# Antibody variants against a bacterial TTHB210-like domain-containing protein

Target sequence: MPALAQGVEHAPPGGAYKKVSELVKLPDFLPGLGTLYVDPKTLPAGPFLAYDHTGRLVSTIYMVPLKDINEQKQFGDLPAPGGKVDHVTLSYNAGHPGVPDPHYHIVLWHVPKGQESLVAK

Starting antibody Fv, with heavy (HC) and light (LC) chains each numbered sequentially: VH: EVQLVQSGAEVKKPGESLKISCKGSGYTFELVWIGWVRQMPGKGLEWMGIIFPLDSDTRYSPSFQGQVTISADKSISTAYLQWSSLKASDTAMYYCARADALQSGSDPLDYWGQGTLVTVSS VL: QSVLTQPPSVSGAPGQRVTISCTGSSSNIGGYYSVHWYQQLPGTAPKLLIYGNIWRPSGVPDRFSGSKSGTSASLAITGLQSEDEADYYCQSGDSSIDGAVFGGGTKLTVL

Modelled complex:
Amino acid sequence: MPALAQGVEHAPPGGAYKKVSELVKLPDFLPGLGTLYVDPKTLPAGPFLAYDHTGRLVSTIYMVPLKDINEQKQFGDLPAPGGKVDHVTLSYNAGHPGVPDPHYHIVLWHVPKGQESLVAK
Amino acid sequence: EVQLVQSGAEVKKPGESLKISCKGSGYTFELVWIGWVRQMPGKGLEWMGIIFPLDSDTRYSPSFQGQVTISADKSISTAYLQWSSLKASDTAMYYCARADALQSGSDPLDYWGQGTLVTVSS
Amino acid sequence: QSVLTQPPSVSGAPGQRVTISCTGSSSNIGGYYSVHWYQQLPGTAPKLLIYGNIWRPSGVPDRFSGSKSGTSASLAITGLQSEDEADYYCQSGDSSIDGAVFGGGTKLTVL
Repeated sequence: MPALAQGVEHAPPGGAYKKVSELVKLPDFLPGLGTLYVDPKTLPAGPFLAYDHTGRLVSTIYMVPLKDINEQKQFGDLPAPGGKVDHVTLSYNAGHPGVPDPHYHIVLWHVPKGQESLVAK
Repeated sequence: EVQLVQSGAEVKKPGESLKISCKGSGYTFELVWIGWVRQMPGKGLEWMGIIFPLDSDTRYSPSFQGQVTISADKSISTAYLQWSSLKASDTAMYYCARADALQSGSDPLDYWGQGTLVTVSS
Repeated sequence: QSVLTQPPSVSGAPGQRVTISCTGSSSNIGGYYSVHWYQQLPGTAPKLLIYGNIWRPSGVPDRFSGSKSGTSASLAITGLQSEDEADYYCQSGDSSIDGAVFGGGTKLTVL
């Protein structure tokens, strides 16, 4: 069998994933999110793999532009390379550095709610 | 230290071909969208199109679709703007610029080349 | 006609405040796109001044600010200086072309 994407539980995830700070002018670690990796071919939606300071995978993040939602774009085959999902956060963002257009963050947390603080700062 | 360095000014006649270049340095060239902007003498900026050099995904403004070719050679960190047959109306300053966002088509252009003046006269 | 409409010129005295408008439509500014602003000093390439409606790149003074409401955006310059005399362009994404559009540009004259 072809090898699966390299194990993503620990940074760096390997394969086609690139650190987001190599693509845009952002710090390596983003408070509230972690250190992000993305396959550039999946932009803008991602998935983005988010790691804490120890290199542990904490979440998988999708960024869905409001333009795409308004145009009723279908996302049937979004990759989900992380492990078990503990809970999901869905939130609106009016835009920020790196993704200035309005969008939703869809965050699949791979850690319990009490461990979101692993990426707080 | 991000730099975009464009090829020099060109003086051409109508009907001639032309390929101008934009070499990027100080960043990972193939992972960042790069675009071309026209400025006709005394006029404003016009968005021509963009390319993602890693896979050559290219998007054109409708006004420029079929009028120019945007391409890139990632092995030498260079983007190109090309005409197969120049017209006098192609006389303009041409800028390359790179995007600073994880989007496409709507990104801010954070670093610009110095411009290449193309003069086409009969 | 540019897709984004800017006044052709504005002027102000040193120390004053000026604003430059950028008016679009539901396919660009009024849709789900942010607005970026560029300064072009005479004889030079454009420079990114504001991105994502309100953010300043490193090195841009805080007397430059942006805002967006509905189908319009605005660039404000306070404490006007002679060095601010330039052309200013807005930019937005546009859903009709899967790309971007610029405004027609505004010449700022410092009196």

All structures and binding effects described here are computed predictions rather than measurements.

## HC Q103I

HC Q103I, in CDR-H3, is predicted to impair binding. The glutamine lies against target V99, P100 and D101 and hydrogen-bonds to both the backbone and side chain of that aspartate. Isoleucine's branched, nonpolar side chain cannot form such bonds and may fit poorly, but the variant cannot be placed reliably on the target, so the cause is uncertain. The starting design is retained.

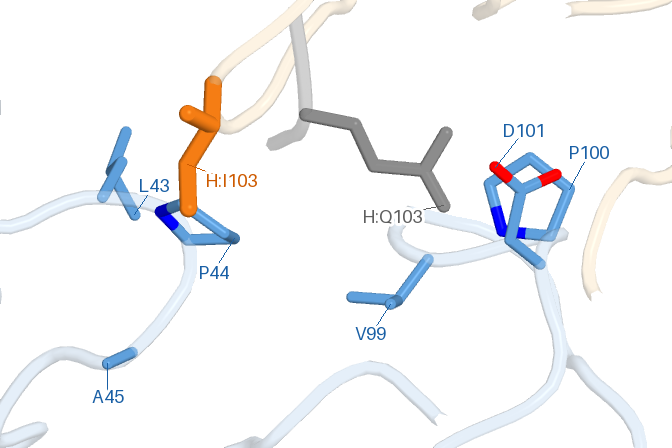
HC Q103I overlaid on the earlier pose, with the old side chain gray, the new one orange and target residues, including V99, P100 and D101, blue. Throughout, dashed lines are the polar contacts of just the one model drawn; only those that persist from model to model count as bonds in the text.

## HC D55N

HC D55N, in CDR-H2, comes out ahead in the prediction. It removes a negative charge with little change in shape, and both residues only graze target K41. Elsewhere, LC W55 gains contact with target P100, although the local contacts do not explain the improvement. This becomes the best design so far.

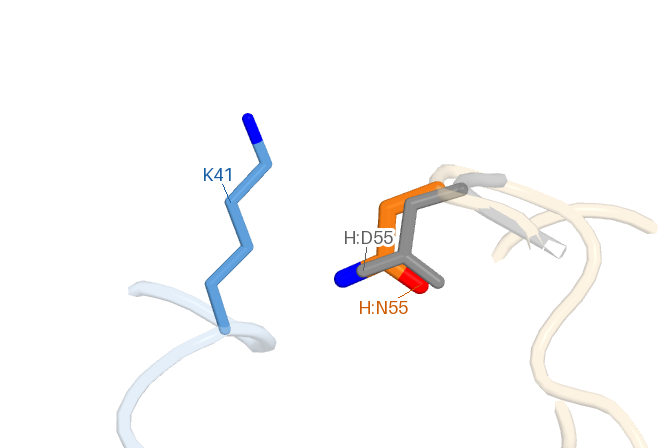
HC D55N beside target K41.

## HC Q103M / LC Y32G

The HC Q103M / LC Y32G variant is expected to be a much weaker binder. Methionine removes the amide that bonds to target D101, while glycine removes the CDR-L1 ring resting on target L66, K67 and N70. No dependable model of the complex emerges, and this variant alone cannot separate the two effects. Neither substitution is kept.

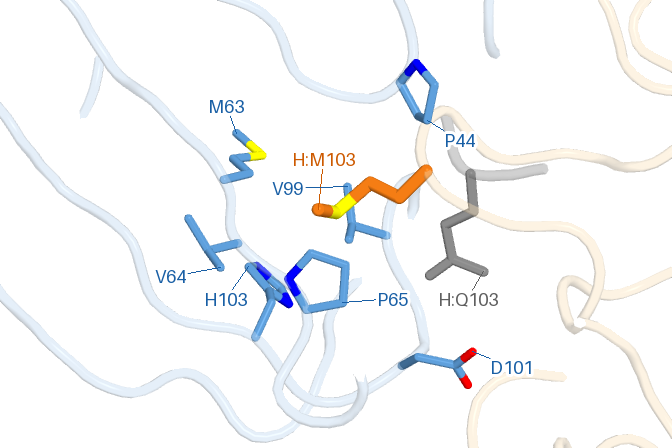
HC Q103M near target P65, V99 and D101.

## HC A101Y

HC A101Y, in CDR-H3, is predicted to impair binding severely. Alanine's methyl group sits against target P100, whereas the tyrosine variant has no clearly defined binding position. The ring is probably too large for the space, and alanine stays.

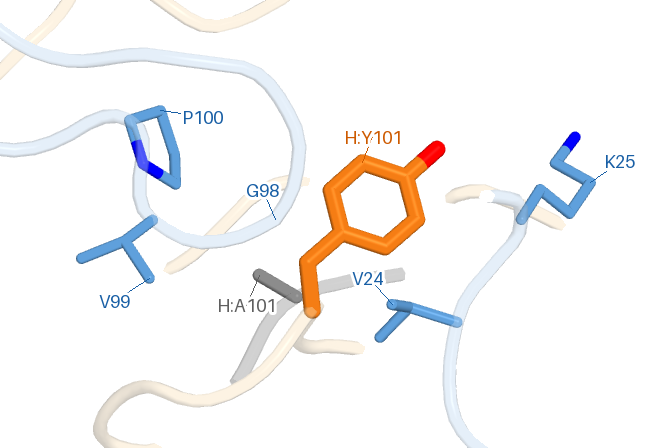
HC A101Y among target V24, K25, G98 and P100.

## HC L31I / LC Y32P

HC L31I / LC Y32P leaves predicted binding about the same. In CDR-H1, isoleucine keeps leucine's contact with target L23 and exchanges target K18 for P40. The LC proline retains target L66 and K67 but loses N70. Among other shifts, LC S34 gains a hydrogen bond to the target P100 backbone and HC F52 leaves target P40. Gains and losses may cancel, and the pair is not adopted.

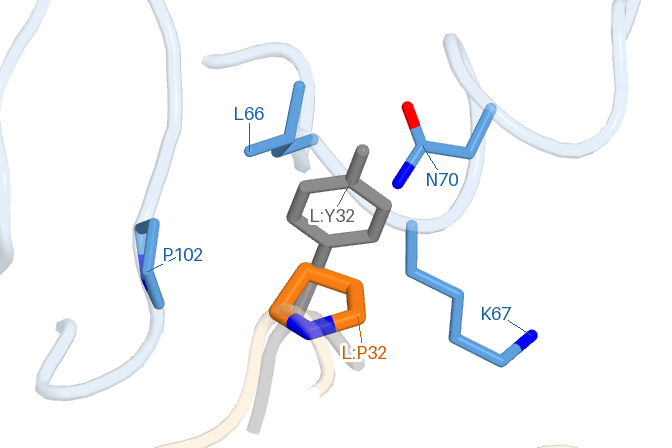
LC Y32P with target L66, K67, N70 and P102.

## HC A101H

With HC A101H, the antibody is predicted to bind more weakly. Histidine gives up alanine's packing against target P100 and only brushes target L23, V24, L43 and G98. Although HC L31, L54 and L102 gain contacts, the result suggests, as with tyrosine, that a ring fits badly here. The substitution is dropped.

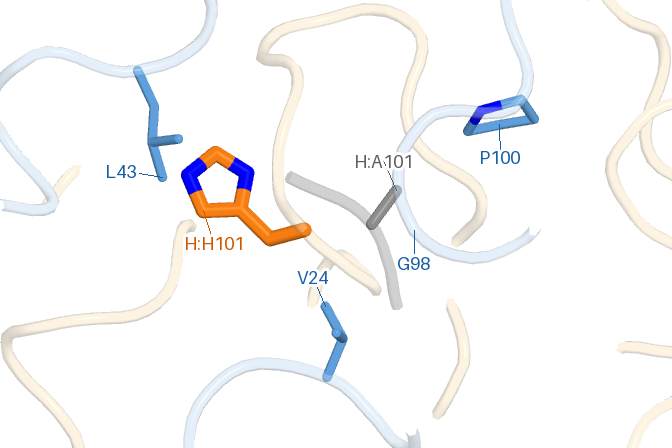
HC A101H among target V24, L43, G98 and P100.

## HC D100S / LC Y32W

HC D100S / LC Y32W comes out behind in the prediction. The CDR-H3 aspartate accepts a hydrogen bond from the target K25 backbone, while the shorter serine merely skims target V24. Tryptophan preserves tyrosine's contacts with target L66, K67 and N70. The lost bond is thus the likelier cause, though neither change is isolated. Both are set aside.

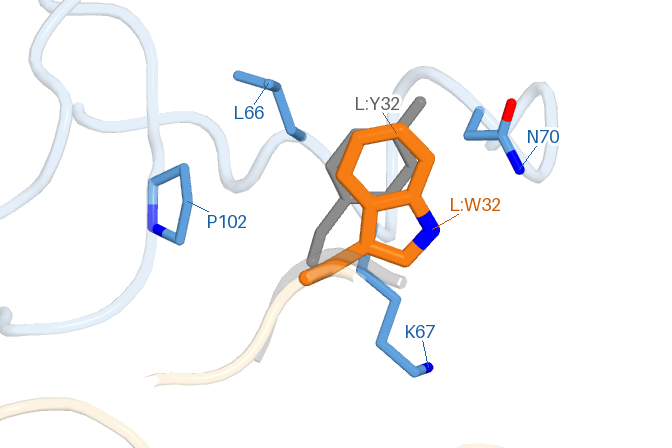
LC Y32W with target L66, K67, N70 and P102.

## HC Q103M

On its own, HC Q103M has little effect on predicted binding. Methionine loses the hydrogen bonds to target D101 but lies along target P65, V99 and D101. Its flexible, unbranched chain may compensate through packing in a way that isoleucine cannot. The earlier large loss with HC Q103M / LC Y32G therefore points to the glycine, alone or in combination. Glutamine is retained.

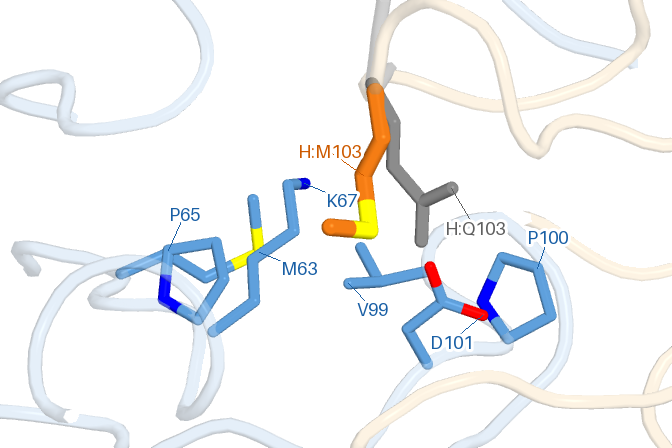
HC Q103M beside target P65, V99, P100 and D101.

## HC G105Y

HC G105Y, in CDR-H3, is predicted to improve binding. Glycine has no consistent contact with the target, and tyrosine only just reaches target K67, while LC W55 loses contact with target G95, H96 and P100. These contacts do not account for the gain, though replacing glycine may steady the loop. HC G105Y joins HC D55N in the best design so far.

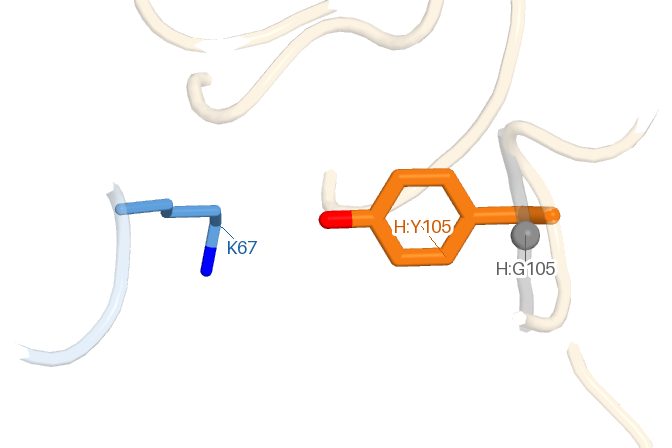
HC G105Y beside target K67.

## HC L102H

HC L102H falls far behind in the prediction. This CDR-H3 leucine nestles among target V20, L23, V24, L43, F48 and V99, and its backbone hydrogen-bonds to that of target G98. The histidine variant cannot be positioned with confidence. A polar ring presumably suits this hydrophobic pocket poorly, and leucine stays.

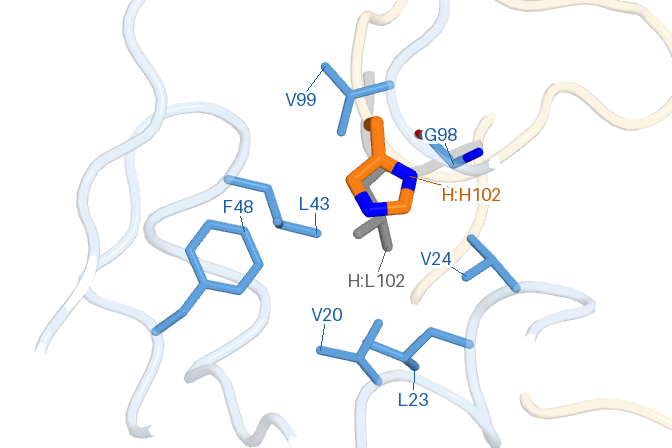
HC L102H among target V20, L23, V24, L43, F48 and V99.

## HC A101G / HC Y111Q

The CDR-H3 pair HC A101G / HC Y111Q is expected to give a stronger binder. Glycine trades packing against target P100 for glancing contacts with target L23, V24 and G98. Glutamine loses tyrosine's hydrogen bond and packing with target K25. Meanwhile, HC D100 settles against that lysine and LC Y32 reaches target P102.

Less bulk may let the loop seat better, consistent with the ring substitutions at HC 101, but neither change can take the credit alone. Both are carried forward.

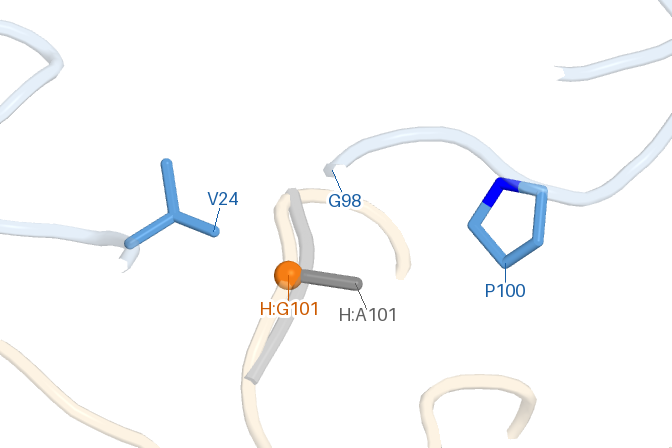
HC A101G with target V24, G98 and P100.

## HC T28Y / HC G101Y

The HC T28Y / HC G101Y variant is predicted to bind far more weakly. In CDR-H1, tyrosine makes fuller contact with target E22 than threonine does. HC Y101, however, scarcely meets target V24, and HC D100 loses its bond to the target K25 backbone. Given the result for HC A101Y, crowding at HC 101 is the probable cause. The pair is discarded.

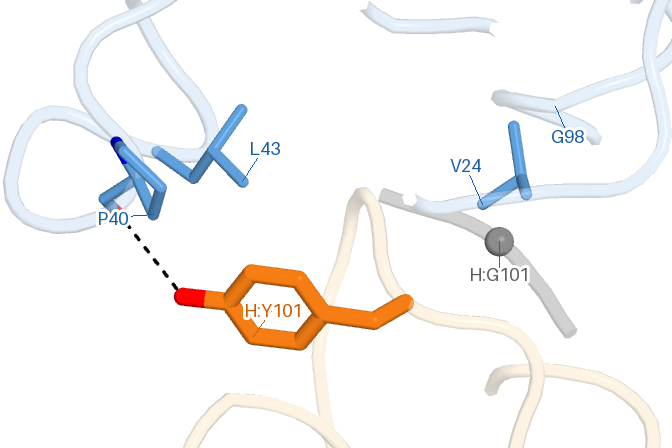
HC G101Y near target V24, P40, L43 and G98.

## HC P108L

HC P108L is predicted to impair binding greatly. This CDR-H3 proline has only marginal contact with target P100, and the leucine variant yields no trustworthy bound structure. Direct contact explains little, but proline's constrained backbone may hold the loop in shape. Proline is kept.

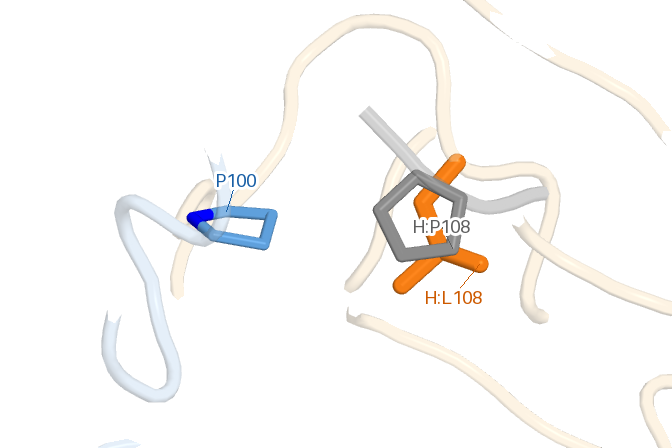
HC P108L overlaid on the earlier pose, beside target P100.

## HC D100E / LC Y51R

A weaker binder is expected from HC D100E / LC Y51R. Glutamate preserves the bond to the target K25 backbone and adds packing against target V24. In the LC framework, arginine largely loses tyrosine's contact with target P97. Aromatic rings pack well against proline, so that loss may matter, although the longer acid could also contribute. Neither is adopted.

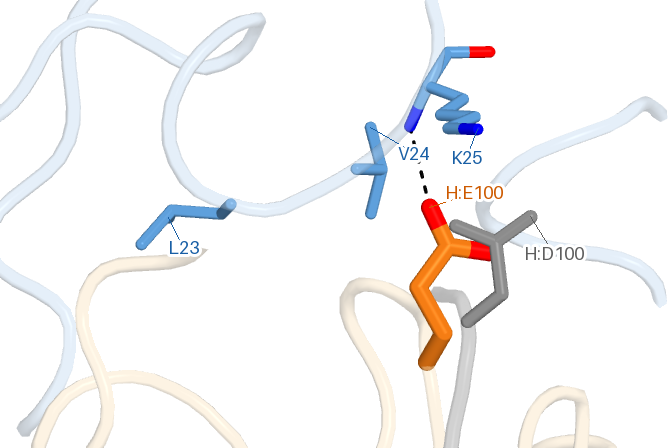
HC D100E with target L23, V24 and K25.

## HC S106R / LC Y32V

HC S106R / LC Y32V comes out behind in the prediction. The CDR-H3 serine hydrogen-bonds to target D101, whereas arginine lies against target K67, bringing positive charges together. Valine keeps target L66 and K67 but loses N70 and P102, and HC D100 loses its bond to target K25. Repulsion and lost contacts may both contribute, and the pair is not kept.

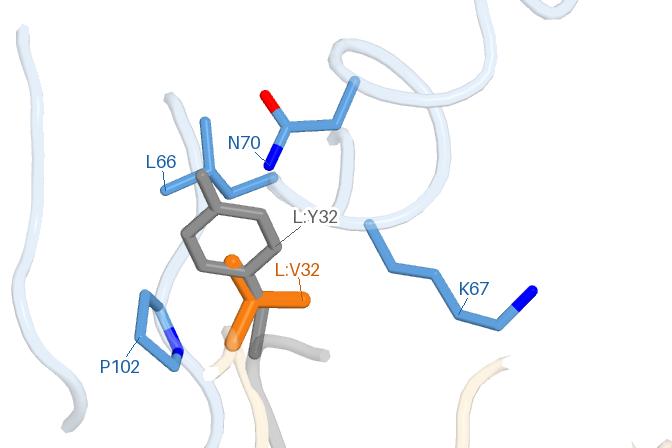
LC Y32V with target L66, K67, N70 and P102.

## HC D55N / HC A101G / HC G105Y / HC Y111Q

The best design overall carries these four substitutions and is predicted to bind far more tightly than the start, with a confidently modelled interface.

Final sequence: VH: EVQLVQSGAEVKKPGESLKISCKGSGYTFELVWIGWVRQMPGKGLEWMGIIFPLNSDTRYSPSFQGQVTISADKSISTAYLQWSSLKASDTAMYYCARADGLQSYSDPLDQWGQGTLVTVSS VL: QSVLTQPPSVSGAPGQRVTISCTGSSSNIGGYYSVHWYQQLPGTAPKLLIYGNIWRPSGVPDRFSGSKSGTSASLAITGLQSEDEADYYCQSGDSSIDGAVFGGGTKLTVL

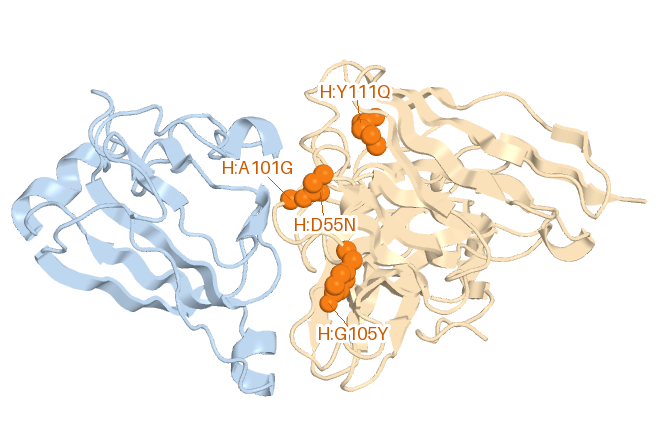
The final complex, with the target pale blue, the antibody pale orange and the substituted side chains as orange spheres.

The predictions favor an interface built around CDR-H3. Hydrophobic HC L102 fills the pocket lined by target L23, V24, L43 and F48. Acidic HC D100 and D110 engage the backbone and charge of target K25, respectively, while the small polar HC S106 and LC S34 hydrogen-bond to target D101. HC 103 accepts unbranched glutamine or methionine.

Around this core, aromatic LC Y51 and W55 cover target P97, and LC 32 appears to need a side chain that packs against target L66 and K67. The predictions also favor HC N55, HC Y105 and the HC G101 / HC Q111 pair, despite their scant direct contact.

They argue against rings at HC 101, histidine at HC 102, isoleucine at HC 103 and leucine in place of HC P108. Less certainly, because the evidence comes from paired substitutions, they disfavor glycine at LC 32, serine at HC 100, arginine at LC 51 and a positive charge beside target K67.